Designing a Minibinder Against a C39 Family Peptidase from Streptococcus

Our target is a C39 family peptidase from Streptococcus, and our binder is a 71-residue minibinder. Everything I show you, structures and binding effects alike, is a computational prediction; none of it was measured in an experiment.

Target sequence: YPMPYYNQRDSRWSSKYYGRYTMGDTGCVPTSLSMVFSALTGKTVMPTTVADWLYYNTNEFDRLVPGTRAPGIVKASEAWGLKATNLSSYNSIVSALREGYYILAGVQNNIFVSGGSHEIVLKGYNNGMVHVTDPYTKSLSGWYAMSYLFDTKSTDKDDTVLGLPFFKISHI

Starting binder, our first baseline: MDFDDVTESEIRLVQELVHSETAEEAEAVRQRIISELGLDEEEFDVFYAAVLDVLKRRRAEENGDPPRPYR

Predicted starting complex, target first:
Amino acid sequence: YPMPYYNQRDSRWSSKYYGRYTMGDTGCVPTSLSMVFSALTGKTVMPTTVADWLYYNTNEFDRLVPGTRAPGIVKASEAWGLKATNLSSYNSIVSALREGYYILAGVQNNIFVSGGSHEIVLKGYNNGMVHVTDPYTKSLSGWYAMSYLFDTKSTDKDDTVLGLPFFKISHI
Amino acid sequence: MDFDDVTESEIRLVQELVHSETAEEAEAVRQRIISELGLDEEEFDVFYAAVLDVLKRRRAEENGDPPRPYR
């Protein structure tokens, strides 16, 4: 099942509040997860369905911090009957991509984000290039050097509490 | 490479790579860039990052800093 594209700034939910923050401002993780969960389960999973679950069933999204802490990725994946595996090295990330897995990646201070951290979806790999789907700016989606993404990985403590900010999402 | 060295044609090549529809198309564009500029693999990565830094700066100058979504 091909991964659908969802944008966190879609007018259907961009202005929806989770605590003090809006989906459009902080929703990159639940939006990225909704795309991957839809692909892996073969059923439509809307961004607000994932955001609602995180907000009402955990403290990981828009409660402890603005945005989503890395444990939220693991907890949401489990709720959808999936597994999130932290990838602890460049080589493990490349191996997972070569094997056809989806990866959620936390990045900072690069083409996708300035002044904070952001979440993007990685899928597909060829000769050091990886395809990025950006839930915030659709037109930035496309092929990028894996070295560029790895060199700009997030160092935010809430993104790195479980290790490097890269999670393979897979069936159990 | 610094921002002063990046040409408009180099920017267009990188944008073509980014927006390739398939991995095969992306690889073909990447190889063309490597060949035309006489790069090796490591030099390509440095070149690519430099062009992306230029594009990031242009977006910031046009619209202010990029939005700051939280993760």

Let's begin with the mutant L52G. What happens to predicted binding with this replacement is that it goes down, and by a lot. Binder Leu52 sits on the third helix, where it packs against target Tyr144 and Tyr148. Gly52 has no side chain to offer, and only a faint contact with Tyr148 remains. The likely reason is the lost nonpolar cover over those two tyrosines. The baseline stays as it was.

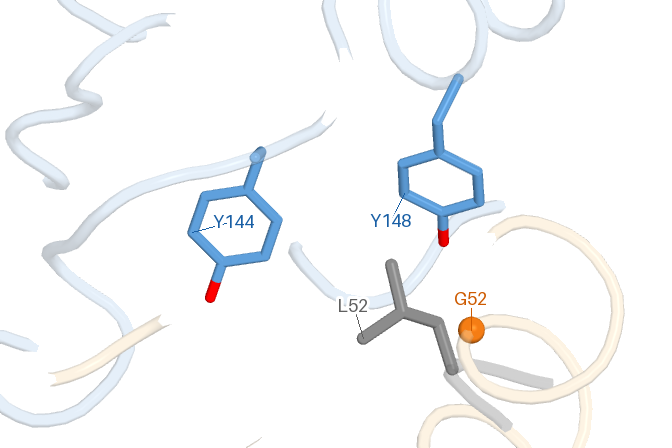
Close-up of L52G beside target Tyr144 and Tyr148, with the old side chain in gray, the new one in orange and the target's residues in blue. These views use one predicted model apiece and draw its polar contacts as dashes; only those that persist from model to model count as bonds in the text.

The second mutant carries three replacements, R59F, R68E and R71H, on the binder; predicted affinity is decreased relative to the baseline. In the baseline, the side chains of Arg59 and Arg68 hydrogen-bond to the target backbone at Ile111 and Gly115, and Arg71, at the very end of the chain, forms salt bridges with target Glu119 and Asp159. Phe59 packs on Thr137 instead, Glu68 keeps only packing on Gly115, and His71 moves over to Asp156 and Asp158. Losing the salt bridges to two acidic residues plausibly hurts, but the three changes can't be separated. We keep the baseline.

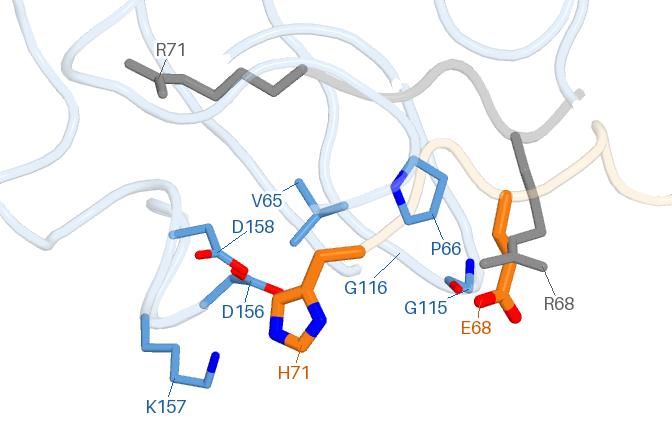
Close-up of R71H and R68E near target Pro66, Gly115, Asp156 and Asp158, with the old binder laid onto the new pose.

For the A23L, L52I mutant, binding to the target probably deteriorates, and the predicted drop is large. Ala23, on the second helix, packs on target Asn126 and Trp143 and makes a backbone hydrogen bond to Asn126. Leu23 keeps the packing but not that bond. Ile52 still covers Tyr144 and Tyr148 and even adds Ile111. So the contacts don't really explain so large a loss, and we can't say which replacement is responsible. The baseline is unchanged.

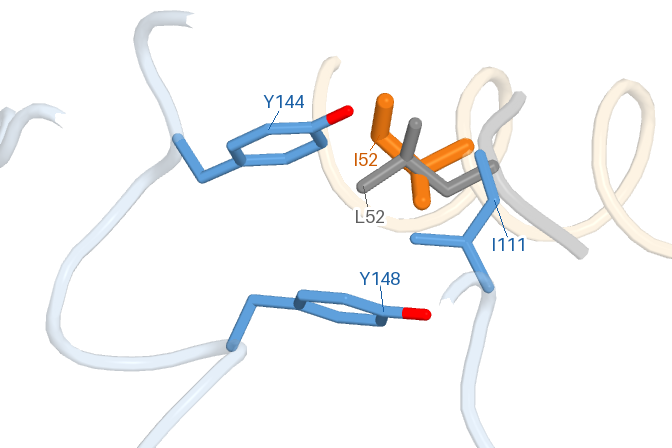
Close-up of L52I beside target Ile111, Tyr144 and Tyr148.

Same position, different side chain: L52M. What happens to predicted binding here is that it goes up. Met52 holds on to target Tyr144 and Tyr148 and also reaches Ile111. Nearby, binder Asp45 gives up its hydrogen bond to target Ser147, and binder Tyr48 switches its side-chain hydrogen bond from the backbone of Trp143 to that of Ala145. A long, flexible, nonpolar side chain seems to suit this patch, although Ile52 touched the same three residues in a mutant that failed to improve. L52M is carried forward into the new baseline.

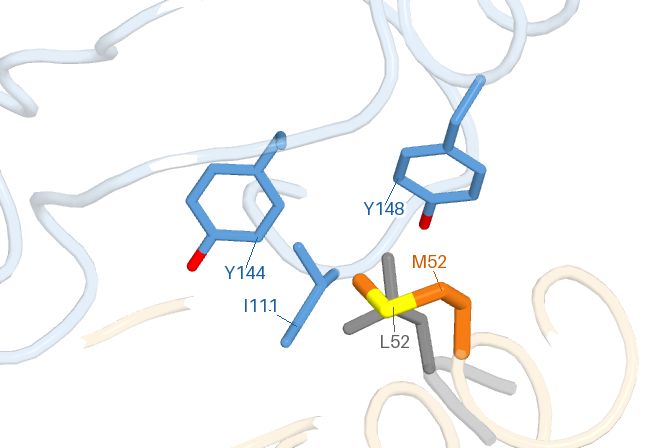
Close-up of L52M beside target Ile111, Tyr144 and Tyr148.

Now L17F on the binder; predicted affinity is strongly decreased relative to the baseline. Leu17 lies on the first helix and packs on target Met129. Phe17 keeps that contact and adds Trp143, while binder Tyr48 swings its hydrogen bond back from Ala145 to Trp143. On paper that is no loss of contact, so the list doesn't explain the result. One possibility is that the bulkier aromatic ring fits poorly. The baseline keeps Leu17.

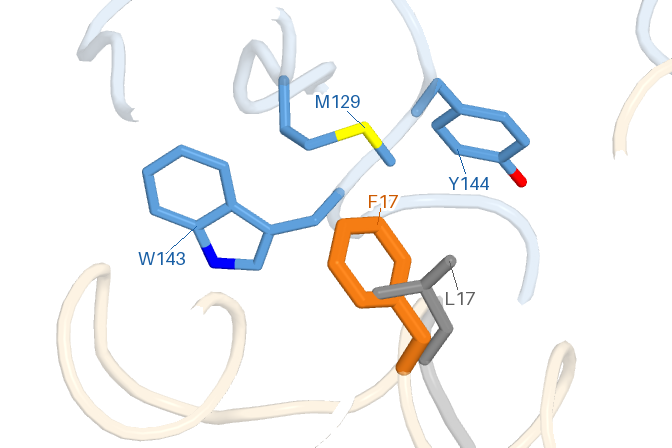
Close-up of L17F beside target Met129, Trp143 and Tyr144.

For the R30K mutant, binding to the target probably persists unchanged. Arg30, on the second helix, packs on target Met129. Lys30 does the same, and its side chain adds a hydrogen bond to the backbone of Asn127. Both side chains are long and positively charged, which may be why the exchange is neutral; the extra bond brings no predicted gain. The baseline keeps Arg30.

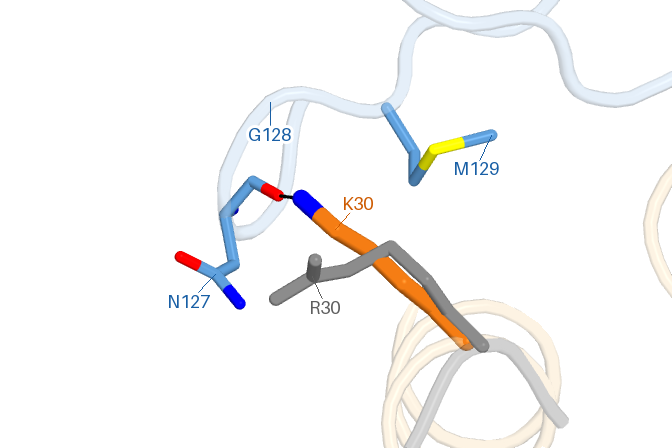
Close-up of R30K beside target Asn127, Gly128 and Met129.

Next, a triple mutant: E27K, M52Y and D65L. What happens to predicted binding is that it goes down sharply. In the baseline, Glu27 hydrogen-bonds to target Asn127, Met52 packs on Ile111, Tyr144 and Tyr148, and Asp65 has no steady contact with the target. With all three replaced, the model doesn't settle on a trustworthy arrangement, so there are no new contacts to interpret, and no single replacement can be blamed. The baseline stands.

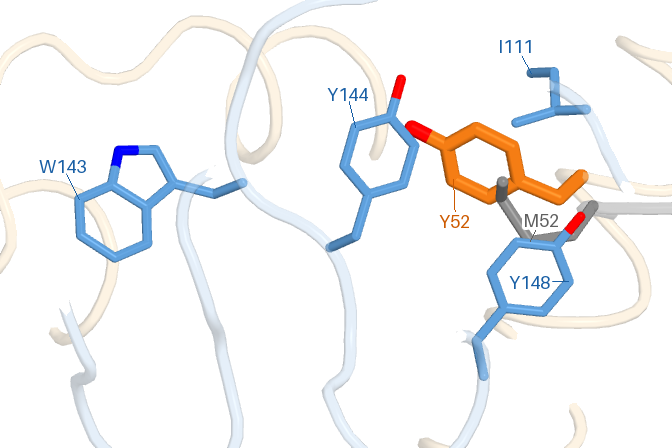
Close-up of M52Y near target Ile111, Trp143, Tyr144 and Tyr148.

Another triple, E21D, E27Q and R30E, on the binder; predicted affinity is matched to the baseline. Glu21 only grazes target Trp143, and Asp21 loses even that. Gln27 trades the hydrogen bond and packing at Asn127 for the same pair at Asn126. Glu30 still packs on Met129, despite its reversed charge. Taken together, this suggests that contact with Met129 matters more at position 30 than the sign of the charge. The baseline is not replaced.

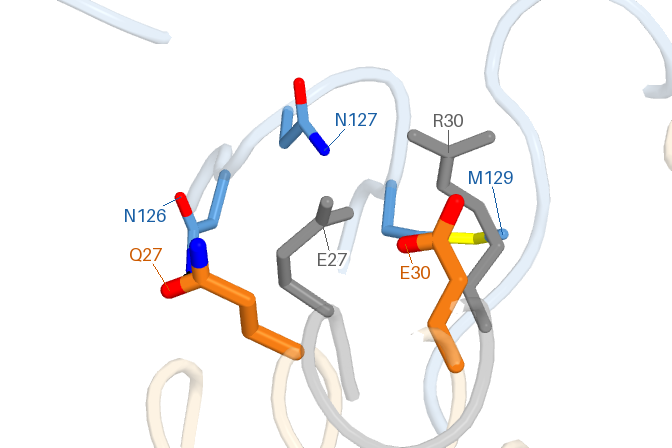
Close-up of E27Q and R30E beside target Asn126, Asn127 and Met129.

For the A23G, Y48F mutant, binding to the target probably improves. Ala23 packs on target Trp143; Gly23 barely meets Asn126 and Trp143. On the third helix, Tyr48 packs on Ala145 and Tyr148 and hydrogen-bonds to the backbone of Ala145. Phe48 gives up that bond but packs on Tyr144 as well. Binder Asp45 also regains its hydrogen bond to Ser147. A nonpolar ring plausibly suits this largely aromatic surface, though the pair was tested together, so neither replacement earns the credit alone. Both go into the new baseline.

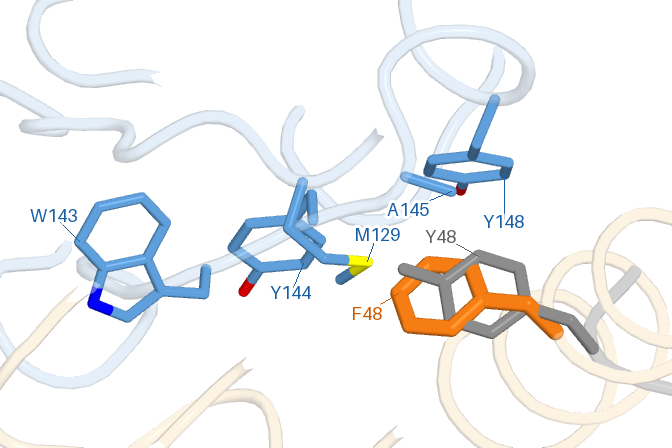
Close-up of Y48F beside target Met129, Trp143, Tyr144, Ala145 and Tyr148.

We move to the C-terminal tail with R68D. What happens to predicted binding is that it stays put. Arg68 currently hydrogen-bonds to and packs on target Tyr136. Asp68 turns to Gly115 and Gly116, with a side-chain hydrogen bond to the backbone of Gly116. Meanwhile, binder Tyr70 loses its packing on Asp25 and its backbone hydrogen bond with Ser117. One set of contacts appears to pay for the other. The baseline keeps Arg68.

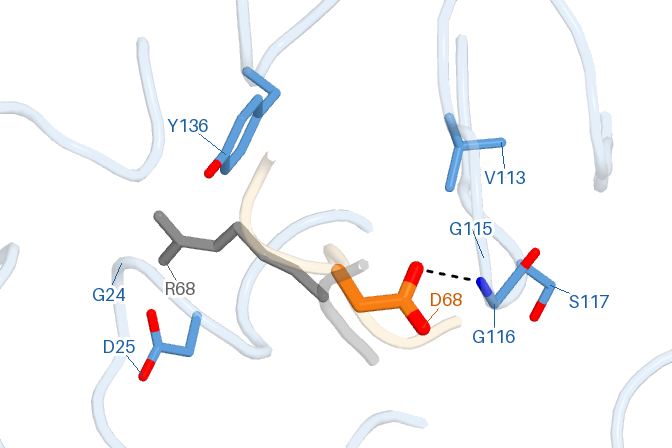
Close-up of R68D near target Asp25, Gly115, Gly116, Ser117 and Tyr136.

The mutant E27M, F44H, F48I on the binder; predicted affinity is decreased relative to the baseline. Met27 still packs on target Asn127 but loses the hydrogen bond Glu27 made there. His44 brushes Met129 just as Phe44 did. The largest change is at 48, where Phe48 packs on Tyr144, Ala145 and Tyr148, while Ile48 hardly reaches Ala145. Losing that aromatic packing is a reasonable suspect, but not an isolated one. The baseline stays.

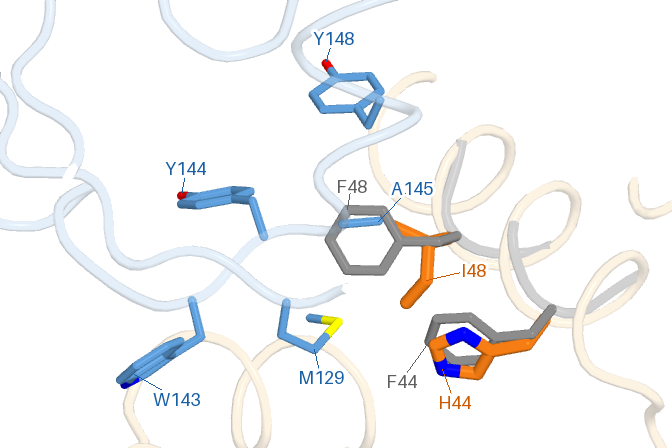
Close-up of F48I and F44H beside target Met129, Trp143, Tyr144, Ala145 and Tyr148.

For the S20Y, G23A, R59L mutant, binding to the target probably deteriorates. Tyr20 keeps the backbone hydrogen bond that Ser20 makes to target Trp143. Ala23 packs on Asn126 and Trp143, more firmly than Gly23. Leu59 packs on Ile111 and Leu140, exactly as Arg59 does. Binder Tyr70 loses contacts with Asp25 and Ser117, but so it did in the neutral R68D mutant. The contacts therefore leave this decline unexplained, and the baseline is kept.

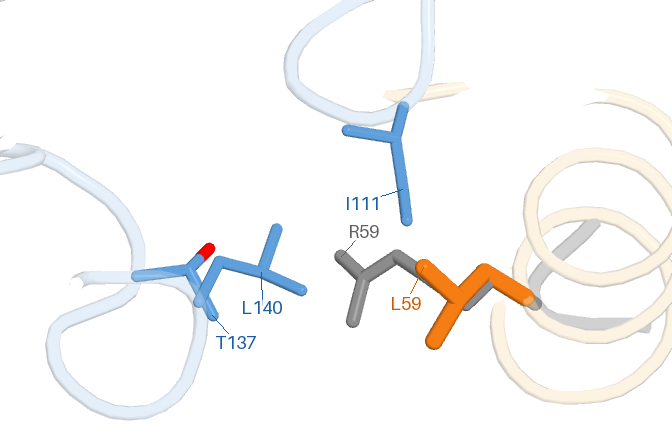
Close-up of R59L beside target Ile111, Thr137 and Leu140.

Position 59 alone this time: R59K. What happens to predicted binding is that it stays put. Arg59 packs on target Ile111 and Leu140, whereas Lys59 only skims them. In the tail, binder Arg71 picks up packing on Cys28, Ser117 and His118, while Tyr70 loses its backbone hydrogen bond with Ser117. Lysine preserves the positive charge, which may help it stand in for arginine. The baseline keeps Arg59.

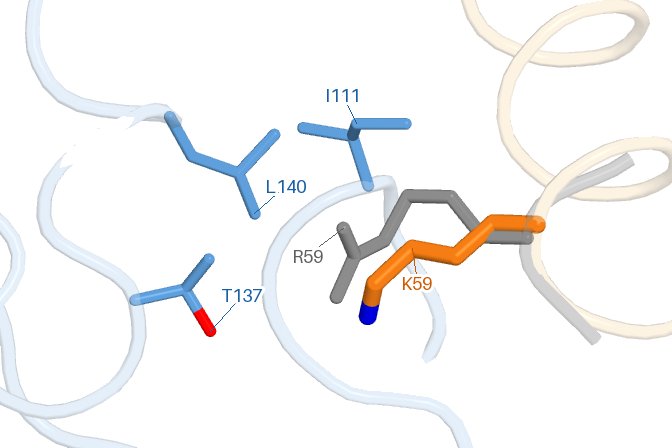
Close-up of R59K beside target Ile111, Thr137 and Leu140.

Back on the first helix, V18R on the binder; predicted affinity is matched to the baseline. Val18 packs on target Gly142 and Tyr144 and shares a backbone-to-backbone hydrogen bond with Trp143. Arg18 keeps that bond and the packing on Tyr144, and its side chain adds hydrogen bonds to Tyr144 and to the backbone of Leu140. The new polar contacts may simply offset the nonpolar packing lost at Gly142. Val18 stays in the baseline.

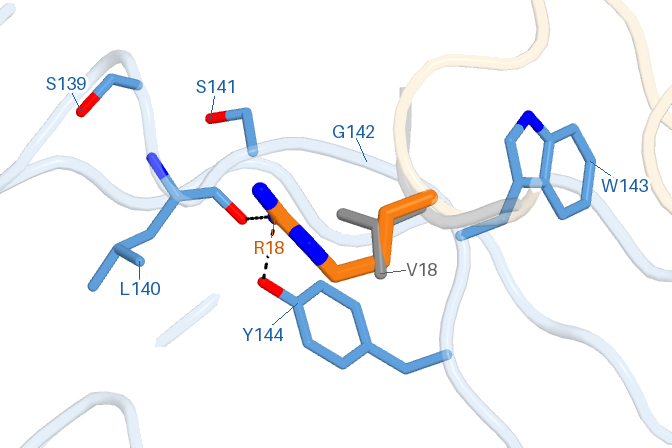
Close-up of V18R near target Leu140, Gly142, Trp143 and Tyr144.

For V18R combined with T22S, binding to the target probably persists unchanged. Arg18 makes the same contacts we just saw. Thr22 barely touches target Trp143, and so does Ser22, a similarly small, polar residue, which fits the lack of effect. Elsewhere, binder Glu27 loses its hydrogen bond to Asn127, with no predicted penalty overall. The baseline remains.

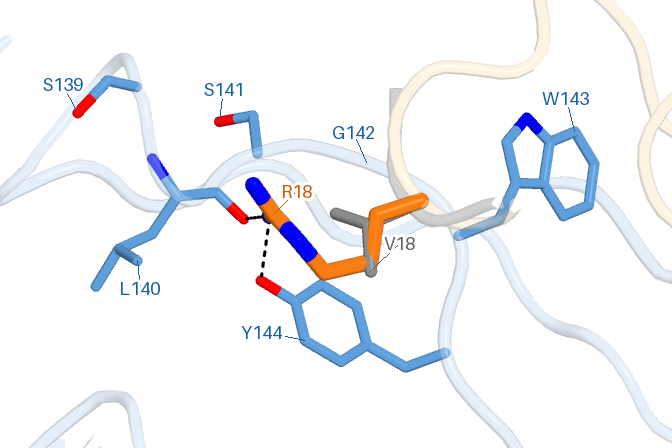
Close-up of V18R, from the mutant that also carries T22S, near target Leu140, Gly142, Trp143 and Tyr144.

Now M1K, E27A and P69L together. What happens to predicted binding is that it goes up. Residue 1 has no steady target contact before or after. Ala27 gives up the hydrogen bond to target Asn127 and packs on Asn126. In the tail, Pro69 barely touches Asp25 and Gly115, while Leu69 packs on Val113, His118 and Tyr136 and forms backbone-to-backbone hydrogen bonds with Gly115 and Ser117. Leucine's added nonpolar contact is a plausible contributor, but the three were never separated. All three enter the new baseline.

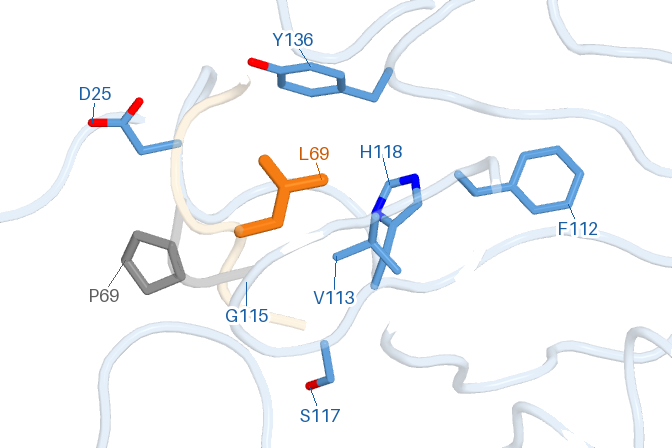
Close-up of P69L near target Val113, Gly115, Ser117, His118 and Tyr136.

Consider G23I, F48Q and R59T on the binder; predicted affinity is decreased relative to the baseline. Ile23 gains packing on target Tyr125, Asn126 and Trp143. Gln48 hydrogen-bonds to the backbone of Trp143 and Ala145 but packs only on Tyr144. Thr59 loses Arg59's contact with Leu140. Swapping a nonpolar ring for a polar side chain at 48 may cost more than the new bonds return, though the mutant doesn't isolate it. The baseline holds.

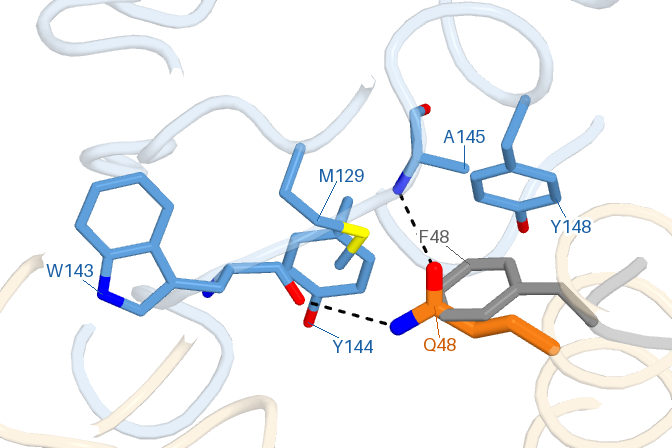
Close-up of F48Q beside target Met129, Trp143, Tyr144, Ala145 and Tyr148.

That leaves the baseline carrying L52M, A23G, Y48F, M1K, E27A and P69L as the best design overall, predicted to bind far better than the starting binder.

Final binder: KDFDDVTESEIRLVQELVHSETGEEAAAVRQRIISELGLDEEEFDVFFAAVMDVLKRRRAEENGDPPRLYR

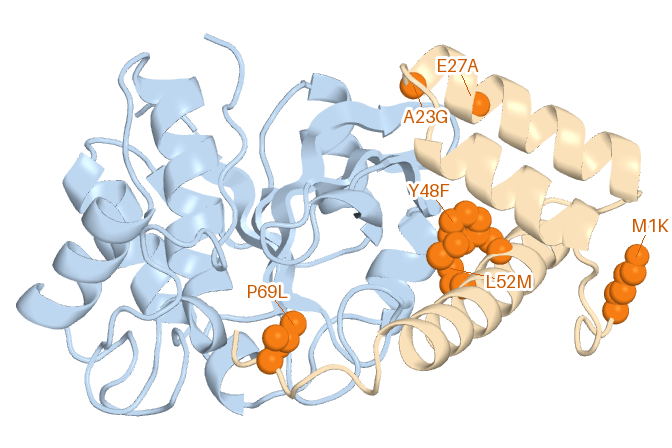
The whole final complex, with the target in pale blue, the binder in pale orange and the side chains that differ from the start as orange spheres.

So what does this target want from a binder? The predictions favor a nonpolar third helix against Ile111, Tyr144, Ala145 and Tyr148. At 52, methionine does best and glycine is clearly poor; isoleucine and tyrosine appeared only in failing combinations. At 48, phenylalanine looks favorable, with isoleucine and glutamine doubtful for the same reason. At 17, keep leucine against Met129 and avoid phenylalanine.

At 23, glycine belongs to the best design, and larger residues appeared only in losing combinations, so small is the cautious choice. At 59, arginine or lysine serves equally well. In the tail, Leu69 looks useful, and Arg71 is worth keeping for its salt bridges with Glu119 and Asp159, though neither position was tested alone.

Other positions are forgiving: 18 takes valine or arginine, 30 takes arginine or lysine, and 68 takes arginine or aspartate. And one caution: added contacts or hydrogen bonds did not reliably bring better predicted binding, so judge a replacement by how its size and polarity suit the surface, not by counting what it touches.